Scientist: A methionine, ringed by binder side chains, marks this site on the putative 3-methyladenine DNA glycosylase of Francisella tularensis subsp. tularensis.

The target is: MNNLEAILRLKTIDAAKKLLGHFLVSKYNNKILIGKIVETEAYLYNDPACHSYSNRTKRNSMMYAQAGTSYVYFTYGMHYCFNVVTADVGIGEAILIRALEPIAGIEQMQLNRSKTKLIDLCSGPAKLTQALNINLKDNGINLLDKDSSILLRYNNDLINEIDIVQTQRIGISKAKDMPYRFYIKDNIFVSKK

The starting 65-residue minibinder is: MTKKEKKAVQNIGRNAFKKGYKEIEKRAEKEGLSDELTEELKYELELAASKFFIKFGVSPYSPDD

Colleague: That is target Met78. Every structure and binding outcome here is a computed prediction, with nothing measured experimentally.

Scientist: Binder Tyr21, in helix 1, rests against target Tyr76, and binder Tyr43, in helix 2, against target Lys58 and Arg59. Should I prioritize methionine in place of Tyr21 with aspartate in place of Tyr43?

Colleague: No, predicted binding falls steeply. No reliable bound arrangement emerges, perhaps because both rings are gone.

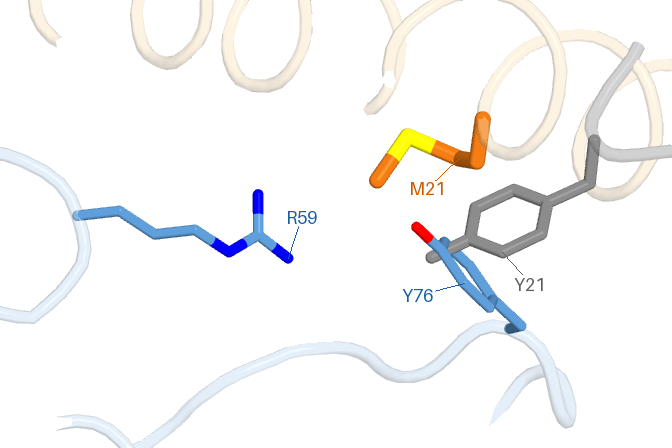
Methionine in place of Tyr21 near target Arg59 and Tyr76, with the old side chain gray, the new orange and target residues blue. These views use one predicted model apiece and draw its polar contacts as dashes; the text goes by what most predictions agree on, which may be fewer bonds.

Scientist: Does serine in place of Lys19, with leucine in place of Tyr61, leave affinity intact? The lysine has no steady partner. The loop tyrosine touches target His79, Tyr80, Ala126 and Gln130, hydrogen-bonding to Thr129 and Gln130's backbone.

Colleague: Predicted affinity actually rises slightly, making this the incumbent, the design to build on. Serine stays unpartnered and leucine keeps only target Ala126 and Gln130, so those hydrogen bonds seem dispensable. The contacts don't explain the gain.

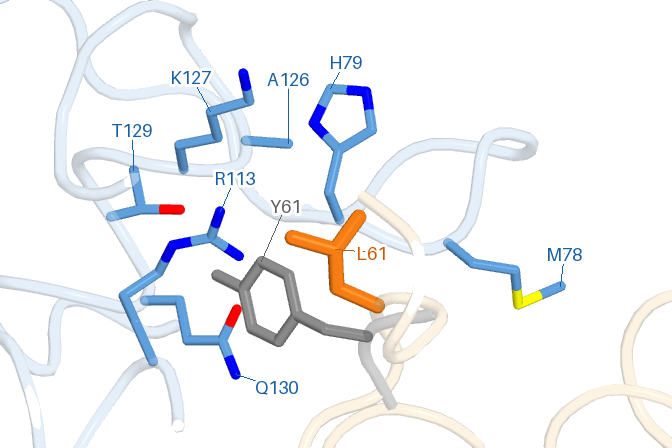
Leucine in place of Tyr61 near target Ala126, Thr129 and Gln130.

Scientist: Does leucine in place of Lys22, which grazes target Tyr76, reduce affinity alongside glutamine in place of Tyr43, which meets target Lys58 and Arg59?

Colleague: Yes, greatly, in the prediction. The binder's placement becomes uncertain, possibly for want of the tyrosine ring against those long side chains.

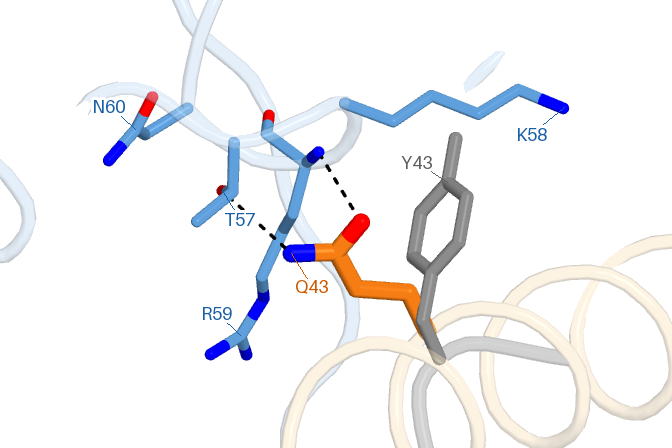
Glutamine in place of Tyr43 near target Lys58 and Arg59.

Scientist: True or false: isoleucine in place of Glu39 with tyrosine in place of Glu46 would outperform the incumbent. Both helix 2 glutamates form salt bridges with target Arg59.

Colleague: False, it is predicted to underperform badly, with no convincing complex. Losing both charges beside the arginine is a plausible cause.

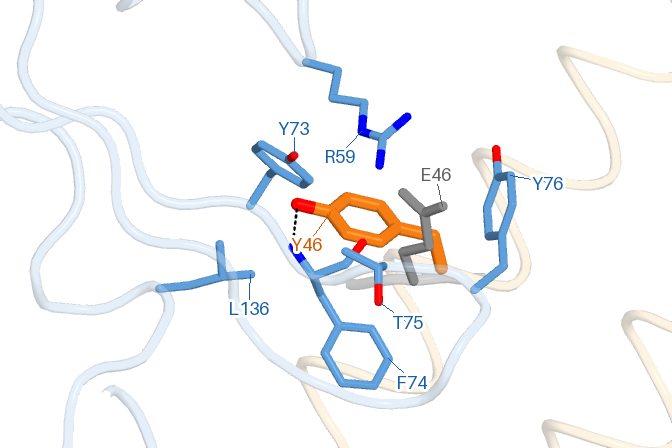
Tyrosine in place of Glu46 near target Arg59 and Phe74.

Scientist: Is binding worse or better with aspartate in place of Glu39, target Arg59's partner, and phenylalanine in place of Leu61, which touches target Ala126 and Gln130?

Colleague: Better, by prediction, and both carry forward. Aspartate keeps the bridge. Phenylalanine adds target His79 and Lys127, plus a backbone hydrogen bond with Met78, although binder Asp65 loses its bond to target Arg113. The ring may fill the space better, but neither replacement is isolated.

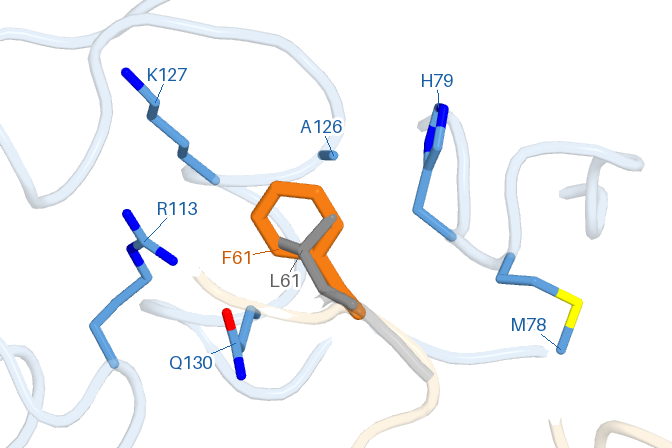
Phenylalanine in place of Leu61 near target Met78, His79 and Lys127.

Scientist: Keep, cut or indifferent: glutamine in place of Lys18, which lies against target Tyr76 and Met78, with isoleucine in place of Pro60, against target Phe74, Met78 and Tyr80?

Colleague: Cut; modelled binding worsens sharply, with no dependable placement. Proline's rigidity may help shape the binder's loop.

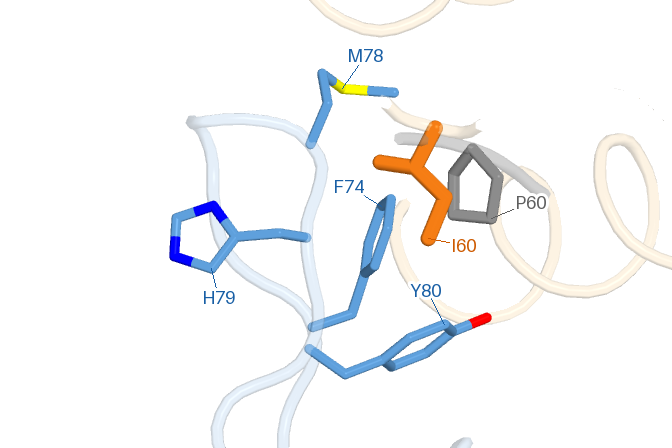
Isoleucine in place of Pro60 near target Phe74, Met78 and Tyr80.

Scientist: Should I prioritize asparagine in place of Asp39, which bridges to target Arg59, with glutamine in place of Tyr43, which covers target Lys58 and Arg59?

Colleague: No, expected binding falls a long way. The complex is unresolved, perhaps because the arginine loses a charged partner and a ring together.

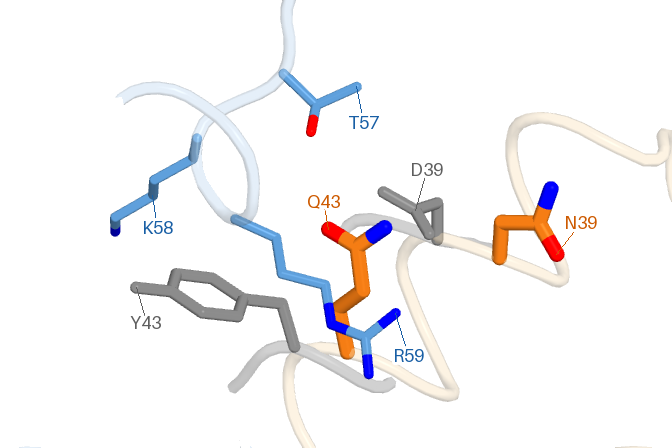
Glutamine in place of Tyr43 and asparagine in place of Asp39 near target Lys58 and Arg59.

Scientist: Does affinity survive serine in place of Lys18 and tyrosine in place of Lys42? The first lysine meets target Tyr76 and Met78; the second brushes target Arg59.

Colleague: No, predicted affinity plunges, and no trustworthy arrangement appears. Serine may be too short, or tyrosine too bulky.

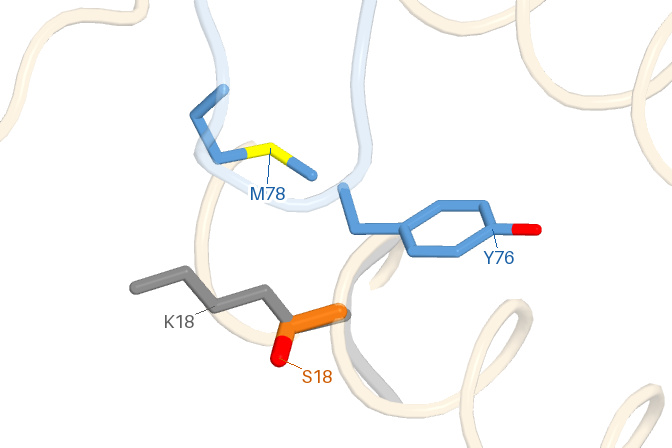
Serine in place of Lys18 near target Tyr76 and Met78.

Scientist: Does isoleucine in place of Lys22, which skims target Tyr76, with leucine in place of Ile54, which touches target Asn135, reduce affinity?

Colleague: Yes, the predicted reduction is large. Leucine keeps its partner; isoleucine finds no steady one. Binder Phe61 reaches target Arg113 but loses its backbone bond, and binder Asp39 loses its bridge. The binder may shift, though the local contacts don't show why.

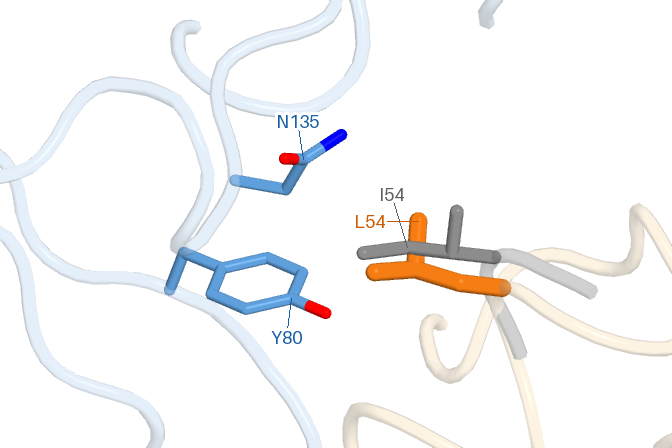
Leucine in place of Ile54 near target Tyr80 and Asn135.

Scientist: True or false: glutamate in place of Tyr43 with leucine in place of Phe61 would beat the incumbent. The tyrosine meets target Lys58 and Arg59; the phenylalanine meets target His79, Ala126, Lys127 and Gln130.

Colleague: False, it is expected to trail far behind. Glutamate hydrogen-bonds to target Thr57 and touches Arg59, leucine keeps only target Ala126 and Gln130, and binder Asp39's bridge disappears. New polar contacts apparently cannot offset the lost rings.

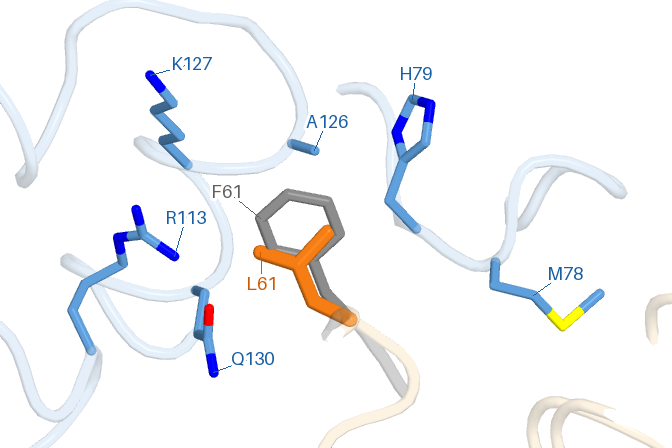
Leucine in place of Phe61 near target His79, Ala126 and Gln130.

Scientist: Worse or better with serine in place of Phe53, which lies on target Phe74 and Met78, and threonine in place of Ser59, which hydrogen-bonds to target Gln130?

Colleague: Much worse, the prediction says, with no credible complex. Uncovering that hydrophobic patch is a likely cause, though threonine could contribute.

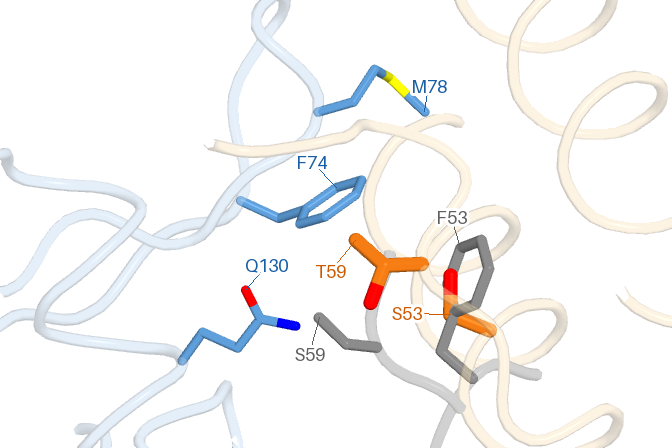
Threonine in place of Ser59 and serine in place of Phe53 near target Phe74, Met78 and Gln130.

Scientist: Give me a call on leucine in place of both Tyr21, which contacts target Tyr76, and Glu46, which bridges to target Arg59 and touches Phe74.

Colleague: Cut; computed binding worsens greatly. The leucines retain their aromatic neighbours, and target Tyr76 gains hydrogen bonds, but both bridges to target Arg59 vanish, probably outweighing that.

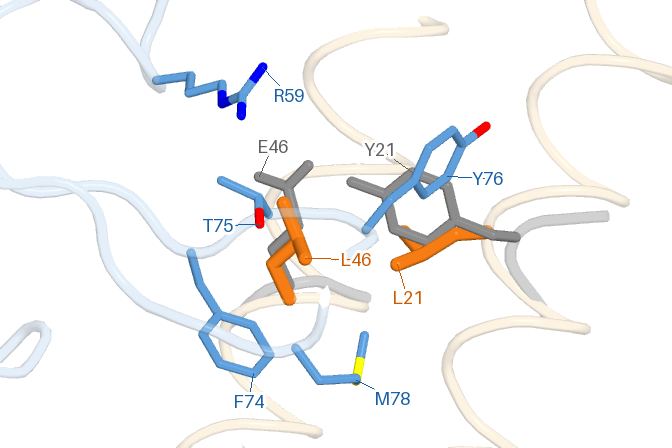
Leucine in place of Glu46 and Tyr21 near target Arg59, Phe74 and Tyr76.

Scientist: Should I prioritize aspartate in place of both Lys51, which has no steady partner, and Pro63, a loop residue against target Lys115?

Colleague: Yes, predicted binding rises greatly, and this becomes the incumbent. Binder Asp63 keeps that contact and forms a salt bridge with target Arg113. Charge pairing probably helps, although binder Asp51, still unpartnered, could contribute through overall charge.

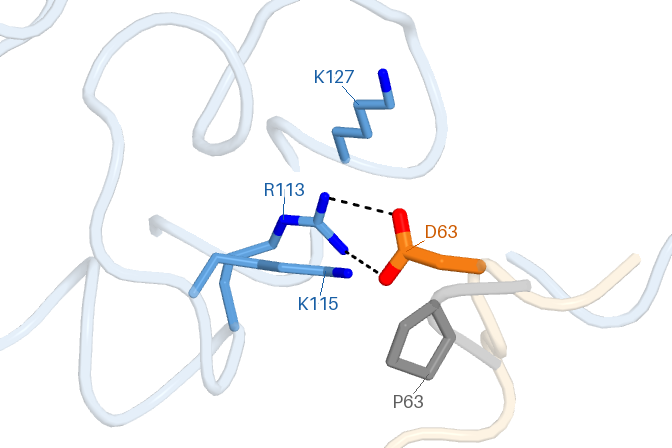
Aspartate in place of Pro63 near target Arg113 and Lys115.

Scientist: Is affinity intact with phenylalanine in place of Tyr21, beside target Tyr76, and leucine in place of Phe61, among target His79, Ala126, Lys127 and Gln130?

Colleague: No, predicted affinity drops. Phenylalanine adds target Met78, but leucine loses target His79 and Lys127, and binder Asp63 loses its bridge. The loop may be less well seated.

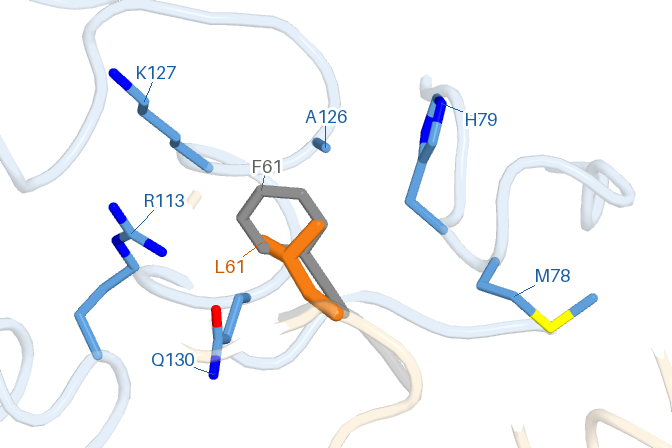
Leucine in place of Phe61 near target His79, Arg113 and Lys127.

Scientist: Does leucine in place of Gly13, with serine in place of Lys42, reduce affinity? The originals only graze target Met78 and Arg59, respectively.

Colleague: Yes, modelled affinity declines. Leucine finds no steady partner, serine hydrogen-bonds to target Tyr76, and binder Phe61 slips off target Gln130. With other contacts gained, the cause is unclear.

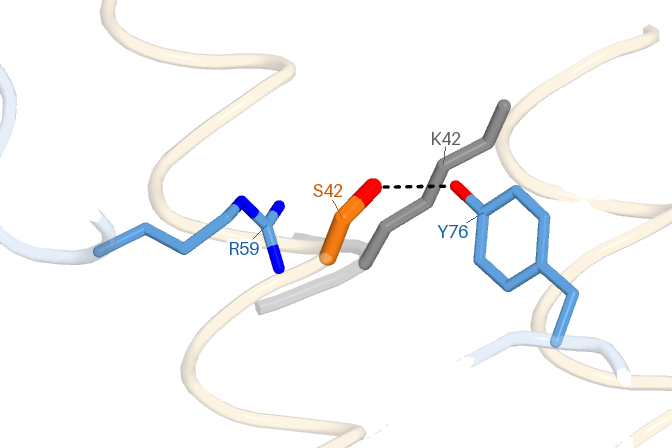
Serine in place of Lys42 near target Arg59 and Tyr76.

Scientist: True or false: threonine in place of Tyr21, on target Tyr76, with alanine in place of Phe61, between target His79 and the helix bearing Ala126, would outperform the incumbent.

Colleague: False, it is predicted to do far worse. Threonine keeps its partner, but alanine retains only the backbone bond to target Met78, and binder Asp63's bridge goes. A methyl group probably leaves that space underfilled.

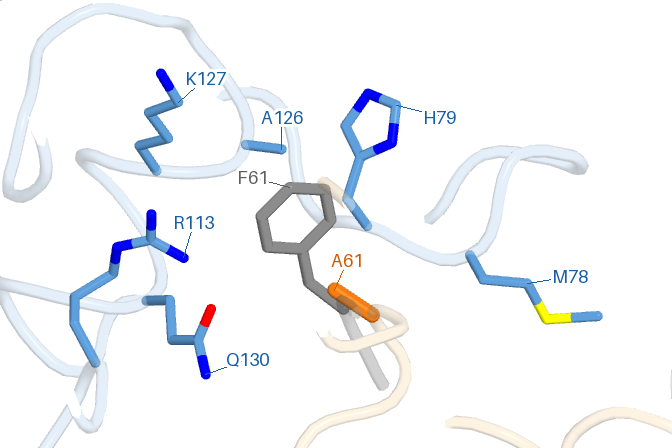
Alanine in place of Phe61 near target Met78, His79 and Ala126.

Scientist: Which design is best overall?

Colleague: The incumbent carrying Ser19, Asp39, Asp51, Phe61 and Asp63. It is predicted to bind far better than the start, with a confidently modelled interface.

Its sequence is: MTKKEKKAVQNIGRNAFKSGYKEIEKRAEKEGLSDELTDELKYELELAASDFFIKFGVSPFSDDD

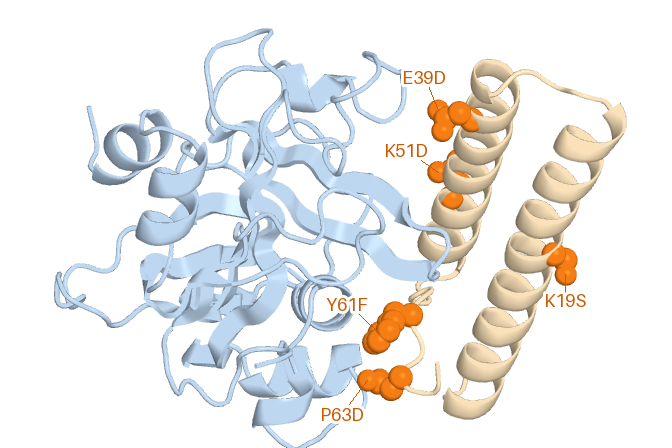
The final complex, with the target pale blue, the binder pale orange and side chains differing from the start as orange spheres.

Scientist: What does this target want from a binder?

Colleague: The predictions favor hydrophobic cover for target Phe74 and Met78, supplied by binder Phe53 and Pro60, with acids facing the flanking arginines. Binder Asp39 and Glu46 pair with target Arg59, and binder Asp63 with target Arg113. They also favor aromatic rings at binder positions 21, 43 and 61, and the binder's long Lys18 beside target Met78.

They disfavor neutralizing the acids around target Arg59, trading binder Tyr43 for a smaller polar residue, or shrinking binder Phe53 or Phe61. Because replacements come in pairs, each position's share remains an inference.